Side-chain replacements in a minibinder against an ABM domain-containing protein

The target was a bacterial ABM domain-containing protein.

Target sequence: MVLEVGLIDVTAGSEDDFAAAYRTARELLTGTPGCRSVRMTRGVESPSRFVLLVEWDSVEAHEQNFRASERYGAWRGLIGPYFAQPPRVEHFTDLH

Starting binder sequence: SEEEVLEEFRRRGAEALDRGDVFEFFKIMREYVARYGEENEALGAKIIDIALELYREYKRRQAQ

Computed backbone of the complex, before any changes:
Amino acid sequence: MVLEVGLIDVTAGSEDDFAAAYRTARELLTGTPGCRSVRMTRGVESPSRFVLLVEWDSVEAHEQNFRASERYGAWRGLIGPYFAQPPRVEHFTDLH
Amino acid sequence: SEEEVLEEFRRRGAEALDRGDVFEFFKIMREYVARYGEENEALGAKIIDIALELYREYKRRQAQ
């Protein structure tokens, strides 16, 4: 299991529109083979900053089943217009 | 009916993509999921499935 962490800066003033588009886009992630959970969070100190947290079976599942698929194209089409800059995405594993 | 909603979405989505209007296509997808998918998750999922089918075909055509 790996945790995808995506830092998404949204254009100021479009945060509510982003959140609405995300509700539709969330289904593209939860419907992807190898996706275990999806959580979107919004910054308290920086309300235009969001952190996406997705649990994947593996980095390969994220890359092959989502990023390489038509789901990723639809994801970018739905929420991409709201990005102030390219999201930063990294994967983490649990520290025991 | 659900069949009528799905047929309407497919028609409008395909028309937008036939014009190359990807922004309009995703706007239509969002509208249908919001309007019909909140109270009926199964219908929302079917709308998304159709959208993915249409978008996949659109991308295939662009690659030719």
């Amino acid at each position: 299991m790996v945790l995808e962490v995506g830092l998404i800066d949204v254009t100021a003033g479009s945060e509510d529109d982003f959140a609405a588009a995300y509700r539709t886009a969330r289904e593209l992630l939860t419907g992807t083979p190898g996706c275990r959970s999806v959580r979107m969070t919004r910054g308290v100190e920086s309300p235009s900053r969001f952190v996406l947290l997705v649990e994947w079976d593996s980095v390969e599942a994220h890359e092959q089943n989502f990023r390489a698929s038509e789901r990723y194209g639809a994801w970018r089409g739905l929420i991409g217009p709201y990005f102030a800059q390219p999201p930063r995405v990294e994967h983490f594993t649990d520290l025991h | 009916s659900e069949e009528e909603v799905l047929e309407e979405f497919r028609r409008r989505g395909a028309e937008a993509l036939d014009r190359g209007d990807v922004f309009e296509f995703f706007k239509i997808m969002r509208e249908y999921v919001a309007r019909y998918g909140e109270e009926n998750e199964a219908l929302g999922a079917k709308i998304i499935d159709i959208a993915l089918e249409l978008y996949r075909e659109y991308k295939r055509r662009q690659a030719q």

All structures and effects on binding described here were predicted by computation, not measured.

1. The first mutant carried F26K/I48L, in the binder's second and third helices. The starting sequence, which served as the working design, could not be placed reliably on the target, so Phe26 and Ile48 had no known partners. F26K/I48L in the binder was predicted to weaken binding to the target. The mutant's placement was uncertain too, leaving no contacts to explain the result, and it was set aside.

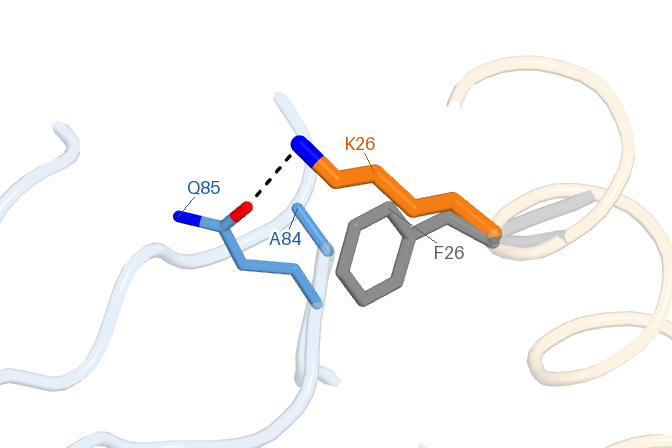
F26K near target Ala84 and Gln85, with the old binder laid onto the new pose, the old side chain in gray, the new one in orange and target residues in blue. Dashes in these pictures mark polar contacts in a single prediction; the text counts only contacts that most of the models share.

2. F26I/R30A exchanged an aromatic ring for a branched chain and removed a positive charge, at two binder positions with no established contacts. The complex formed with this mutant was predicted to be looser than that with the working design. Again no dependable binding mode emerged to suggest why, and the starting sequence was retained.

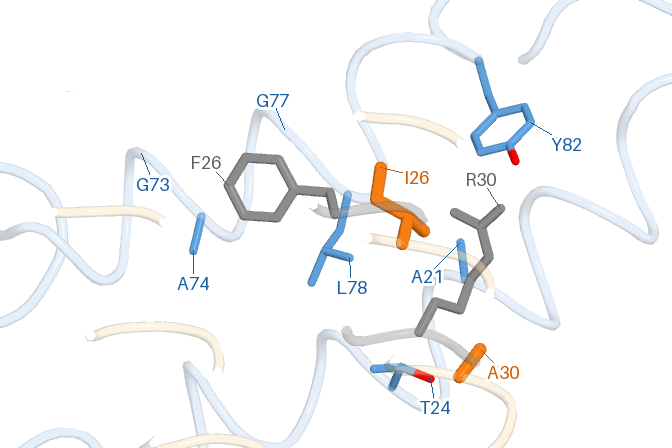
F26I/R30A with target Ala21, Thr24, Gly73, Ala74, Gly77, Leu78 and Tyr82.

3. F26W/A45L enlarged binder Phe26 and Ala45, neither of which had an assignable partner. The pair was computed to be favorable for binding. The binder now took up a defined position, with Trp26 lying on target Gly73, Ala74 and Gly77, and Leu45 against target Glu27. Glycine and alanine leave a helix surface shallow and its backbone exposed, which plausibly suited a broad, flat indole. The credit could not be divided between the replacements, and both entered the working design.

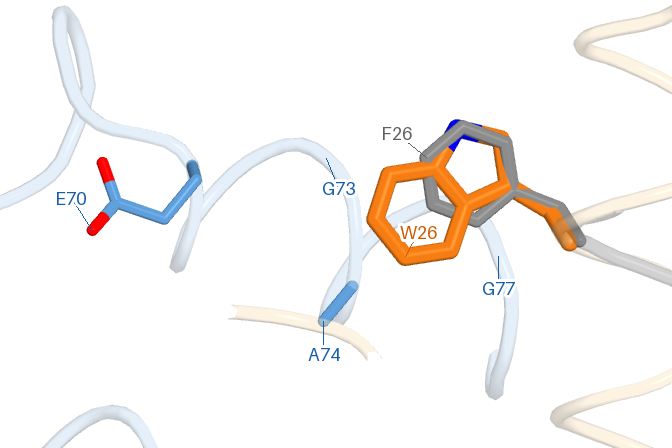
F26W beside target Glu70, Gly73, Ala74 and Gly77, with the old binder laid onto the new pose.

4. W26M/R56K altered the indole that covered target Gly73, Ala74 and Gly77, and the arginine that formed a salt bridge with target Glu70. Predicted target engagement was greatly reduced relative to the working design. The mutant had no settled position and was dropped. Since lysine preserved the charge, the loss may have reflected the missing ring, the missing reach and hydrogen-bonding geometry of arginine, or both.

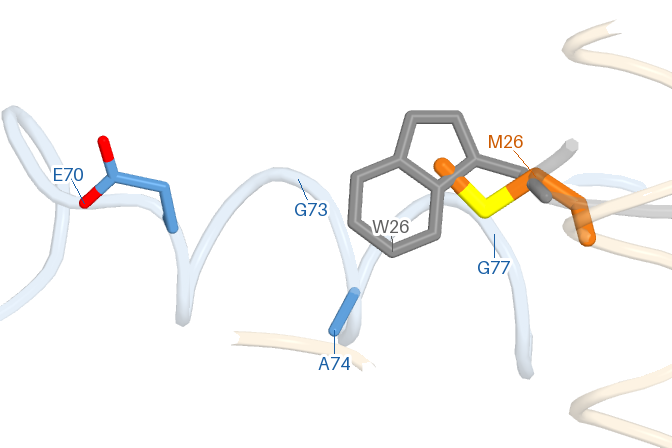
W26M with target Glu70, Gly73, Ala74 and Gly77.

5. W26L/R56N put leucine in place of the indole on the target's glycine-rich patch, and a short neutral amide in place of the partner of target Glu70. This variant lost a great deal of predicted affinity. Its contacts could not be defined, but leucine would be expected to cover less flat surface, and asparagine cannot form a salt bridge. Binder Trp26 and Arg56 stayed.

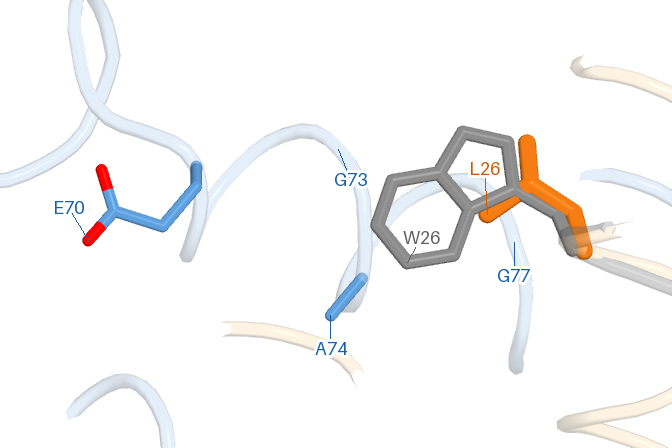
W26L laid onto the earlier design's pose, near target Glu70, Gly73, Ala74 and Gly77.

6. V33G/E41L removed a valine that rested on target Thr24 and Leu78, and a glutamate that lay close to the like charge of target Glu27. In the binder, these replacements were predicted to weaken binding severely. No reliable complex remained, and neither was kept. Any relief of repulsion was probably outweighed, since glycine both gives up nonpolar contact and tends to destabilize a helix, although Leu41 may have carried a cost of its own.

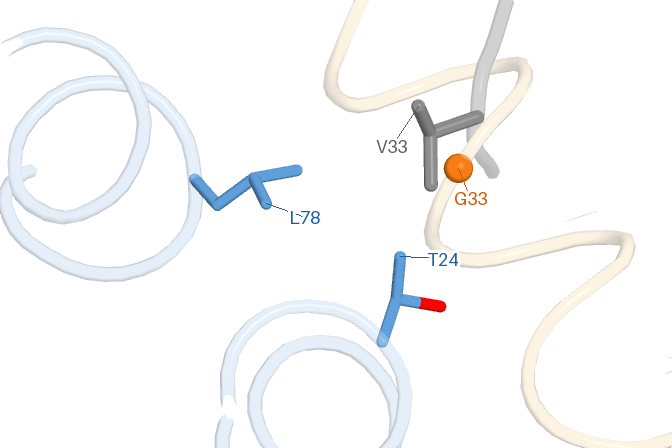
V33G with target Thr24 and Leu78.

7. R30N/V33T changed neighboring turns of the binder's second helix. Arg30 had donated a hydrogen bond to the backbone of target Gly77 and lain along Leu78 and Pro81, while Val33 touched target Thr24 and Leu78. The modelled complex was likely much looser than with the working design. The mutant could not be positioned with confidence and was discarded. Asparagine may have been too short, and threonine, though shaped like valine, brought a hydroxyl to a largely nonpolar contact.

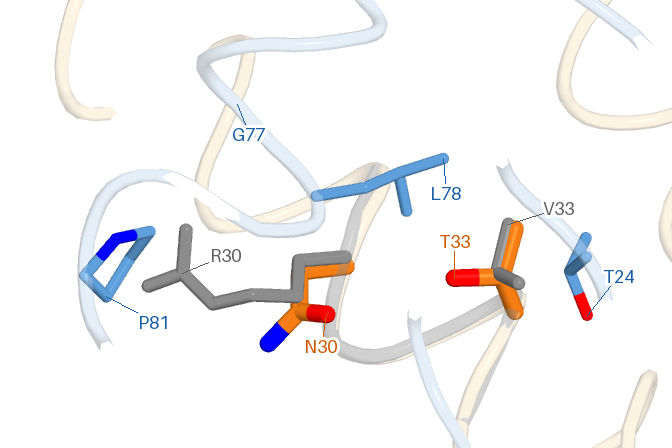
R30N/V33T laid onto the earlier design's pose, with target Thr24, Gly77, Leu78 and Pro81.

8. R30L/R56Y replaced two binder arginines, the first in contact with target Gly77, Leu78 and Pro81, the second paired with target Glu70. The combination was predicted to be strongly unfavorable for binding. It gave no clear binding mode and was not adopted. The sacrifice of both a backbone hydrogen bond and a salt bridge offered a likely explanation.

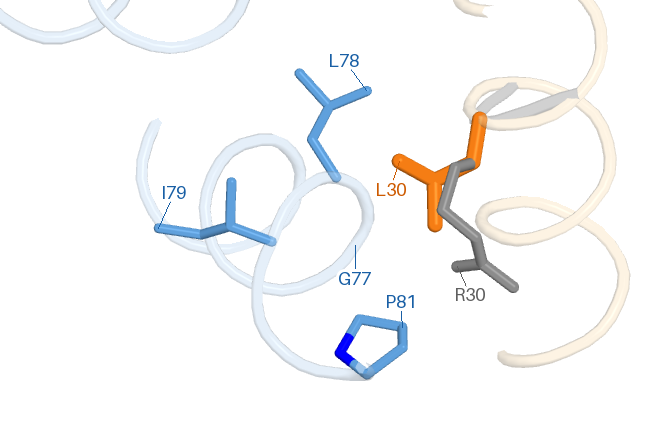
R30L laid onto the earlier design's pose, beside target Gly77, Leu78, Ile79 and Pro81.

9. A34M lengthened a residue of the binder's second helix that had made no persistent contact with the target. Computed target engagement improved relative to the working design. Met34 reached target Ala21, while binder Arg30 lost its hydrogen bond to the backbone of target Gly77. The flexible nonpolar chain apparently spanned a gap that alanine could not, more than repaying that loss. A34M was carried forward.

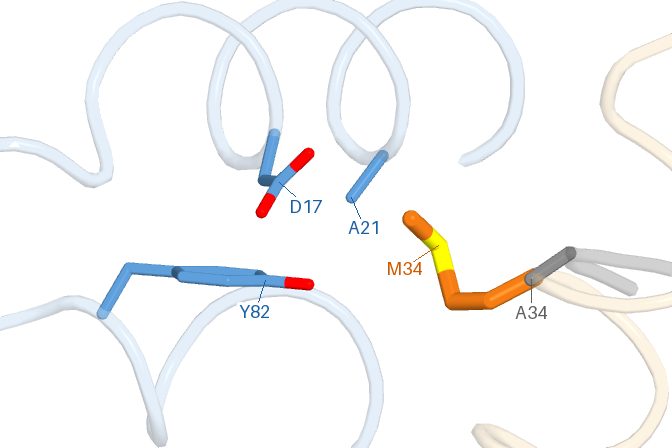
A34M with target Asp17, Ala21 and Tyr82.

10. E41A/L52V shortened two residues of the binder's third helix: Glu41, near target Glu27, and Leu52, which leaned on target Glu70 and Arg71. The variant lost predicted affinity. Ala41 made no lasting contact, and Val52 only grazed target Glu70 and Ala74. Poorer packing at position 52 probably cost more than removing the like charge returned, and the working design was unchanged.

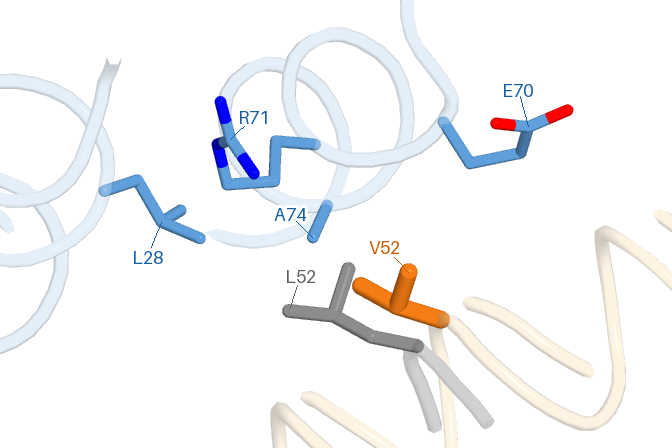
L52V with target Leu28, Glu70, Arg71 and Ala74.

11. R30D/V33M reversed the charge of the residue lying over target Gly77, Leu78 and Pro81, and enlarged the one against target Thr24 and Leu78. This pair in the binder was predicted to weaken binding sharply. The mutant lacked a trustworthy placement and was rejected. Aspartate presumably could not supply the long aliphatic stem of arginine, and methionine may have crowded a space that valine fitted.

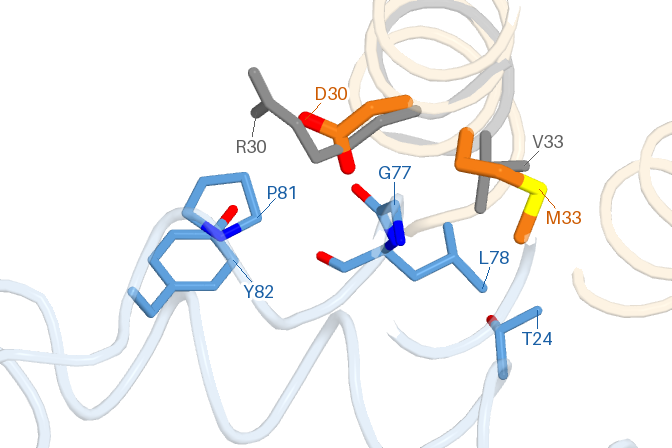
R30D/V33M laid onto the earlier design's pose, with target Thr24, Gly77, Leu78, Pro81 and Tyr82.

12. W26Q/R56H replaced binder Trp26, then on target Gly73 and Ala74, and Arg56, the ionic partner of target Glu70. The resulting complex was predicted to be looser than with the working design. Gln26 hydrogen-bonded to the backbone of target Gly73 and touched Gly77, and His56 both touched and hydrogen-bonded to target Glu70. Binder Arg30 also regained its bond to target Gly77, and binder Ile48 and Leu52 met target Leu28. These additions seemingly did not make up for an indole and a salt bridge, and the mutant was set aside.

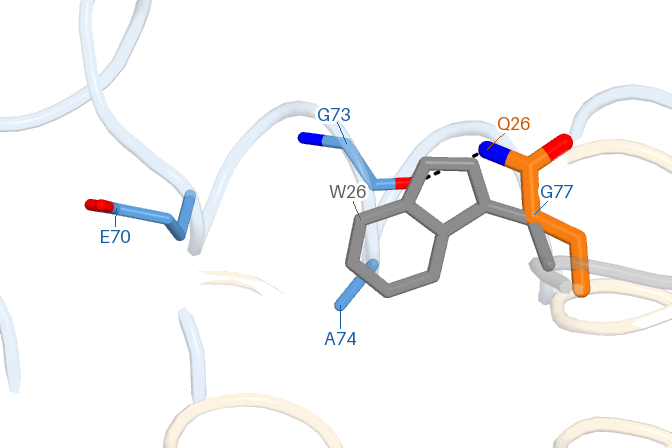
W26Q with target Glu70, Gly73, Ala74 and Gly77.

13. K27A/I48L trimmed a lysine with no regular target partner and moved the branch point of a side chain that touched target Leu78. The pair was predicted to be favorable for binding. Ala27 stayed out of contact, but Leu48 now met target Leu28, as did binder Leu52, and binder Glu41 no longer sat close to target Glu27. The third helix may have seated better, though alanine's preference for helices could also have helped. Both replacements joined the working design; I48L had earlier appeared in the first mutant, but alongside F26K and in a binder with no defined position.

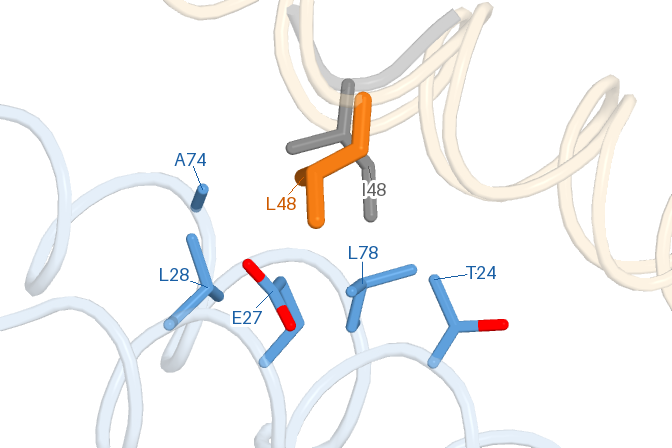
I48L with target Thr24, Glu27, Leu28, Ala74 and Leu78.

14. E38P/D49S removed acidic side chains from the binder's second and third helices, neither in sustained contact with the target. Modelled target engagement improved over the working design. Pro38 and Ser49 were no more engaged, so contacts did not explain the gain. Less negative charge near a site bearing several carboxylates was one possibility. Both replacements were kept.

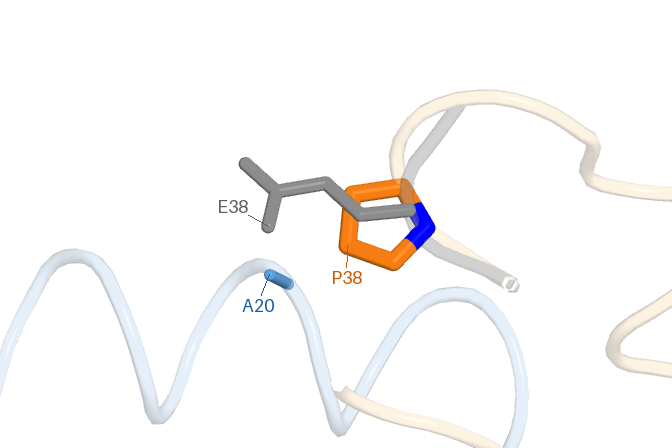
E38P with target Ala20.

15. W26S/L48D put small polar residues in place of Trp26, on target Gly73 and Ala74, and Leu48, by then against target Thr24 and Leu28. The variant suffered a large loss of computed affinity. No definite complex was obtained, and it was abandoned. Serine probably left the flat patch uncovered, while aspartate would have been costly to strip of water beside target Leu28.

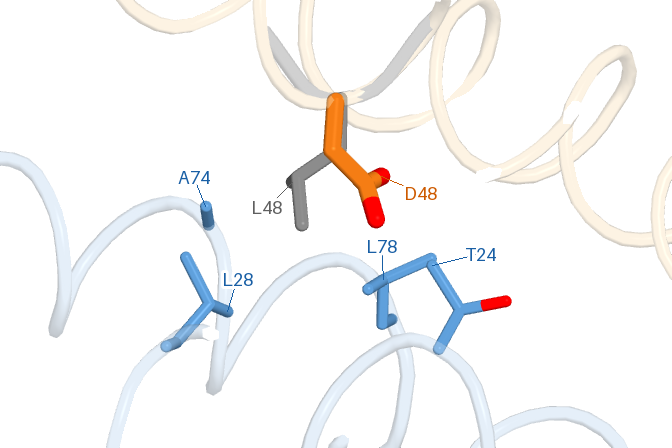
L48D laid onto the earlier design's pose, with target Thr24, Leu28, Ala74 and Leu78.

16. L48I/L52K changed the binder leucines that shared target Leu28, with Leu48 also touching target Thr24 and Leu52 target Glu70. These replacements in the binder were predicted to weaken binding greatly. The mutant's position became uncertain, and both leucines were retained. Isoleucine at 48 had supported a defined complex before, so suspicion fell mainly on Lys52, whose charge may have suited target Leu28 poorly despite the nearby Glu70.

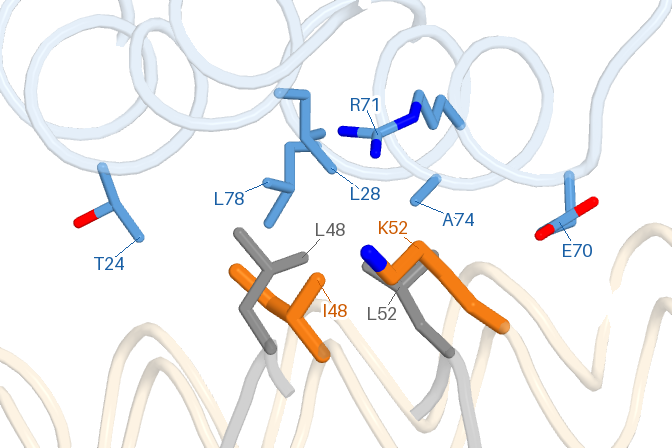
L48I/L52K with target Thr24, Leu28, Glu70, Arg71, Ala74 and Leu78.

17. L48M/R56Y altered the leucine on target Thr24 and Leu28 and the arginine that lay against target Glu70 in a salt bridge. The complex bearing this pair was expected to be looser than with the working design. Met48 kept the same partners, and binder Trp26 added a contact with target Gly77, but Tyr56 merely rested on target Glu70. The missing charge pair was the simplest explanation, though not one tested alone. Neither replacement was taken up.

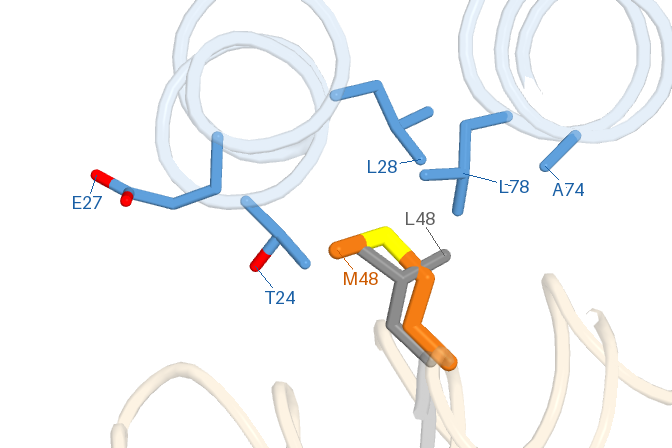
L48M with target Thr24, Glu27, Leu28, Ala74 and Leu78.

18. R30Y exchanged an arginine that stretched across target Gly77, Leu78 and Pro81 and now hydrogen-bonded to Tyr82. The replacement was computed to be strongly unfavorable for binding. Tyr30 touched target Leu78, Pro81 and Tyr82 and preserved the hydrogen bond, but it missed Gly77, and binder Met34 lost a contact it had acquired with target Asp17. These modest changes hardly accounted for so large an effect, suggesting that arginine's charge or flexibility mattered. Arg30 remained.

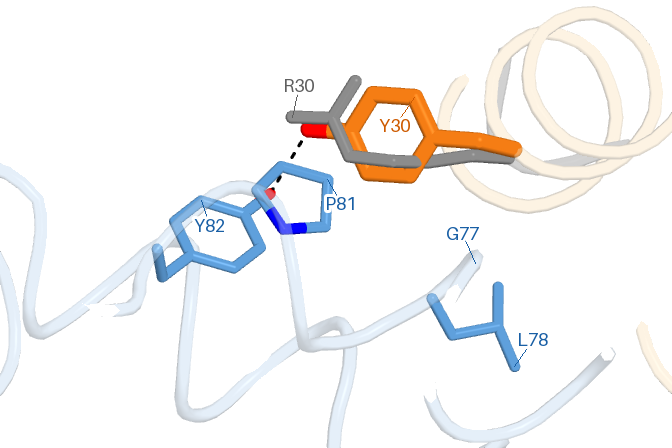
R30Y with target Gly77, Leu78, Pro81 and Tyr82.

19. M29L/L54V replaced a second-helix methionine that lay on target Ala74, Gly77 and Leu78, and a third-helix leucine without a consistent target partner. Predicted target engagement improved relative to the working design. Leu29 held on to target Ala74 and Leu78 but not Gly77, and Val54 stayed clear of the interface. The contacts alone did not explain the gain, although leucine may have had less freedom to lose on binding than methionine. Both replacements were adopted.

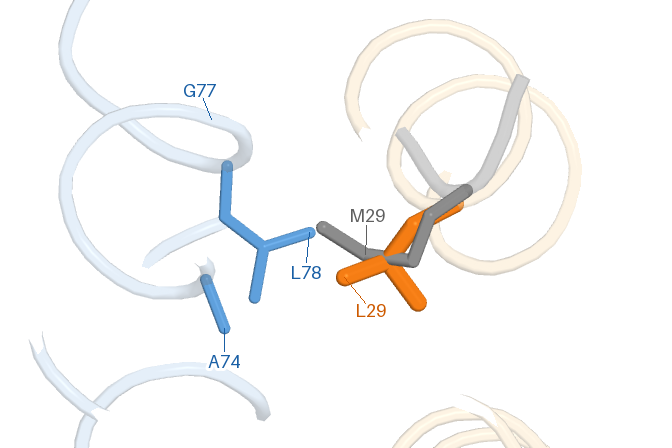
M29L with target Ala74, Gly77 and Leu78.

The best design overall was this last mutant, which differed from the start by F26W/K27A/M29L/A34M/E38P/A45L/I48L/D49S/L54V. It was predicted to bind far better than the starting binder, through a confidently modelled interface.

Final binder sequence: SEEEVLEEFRRRGAEALDRGDVFEFWAILREYVMRYGPENEALGLKILSIALEVYREYKRRQAQ

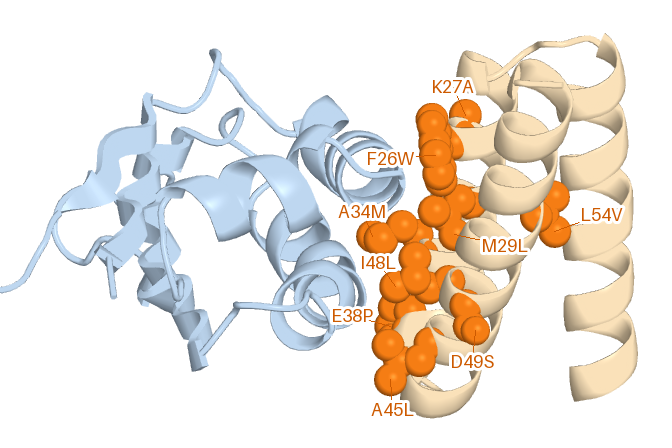
The whole final complex, with the target in pale blue, the binder in pale orange and the side chains that differ from the start as orange spheres.

The predictions favored a binder that presented a nonpolar face, bordered by arginines, to the target's helices. On the binder's second helix, this meant a broad tryptophan at 26 over target Gly73 and Ala74, leucine at 29 on target Ala74 and Leu78, a compact valine at 33 against target Thr24 and Leu78, and a long methionine at 34 reaching target Asp17, Ala20 and Ala21. Arginine was preferred at 30, where it lay along target Leu78, Pro81 and Tyr82 and hydrogen-bonded to the last. Only the preferences at 30 and 34 were tested by single replacements; the others were inferred from pairs.

On the third helix, the predictions favored leucines at 45, 48 and 52, which together covered target Thr24, Glu27, Leu28 and Glu70, and arginine at 56 for a salt bridge with target Glu70, which binder Tyr55 also touched. Binder Glu41, once close to a like charge, ended in a salt bridge with target Arg23. The predictions disfavored mutants that shrank residue 26, gave up either arginine, replaced Val33 with glycine, threonine or methionine, shortened Leu52, or placed a charge at 48 or 52. New hydrogen bonds did not restore predicted binding when the indole and the salt bridge to target Glu70 were both gone.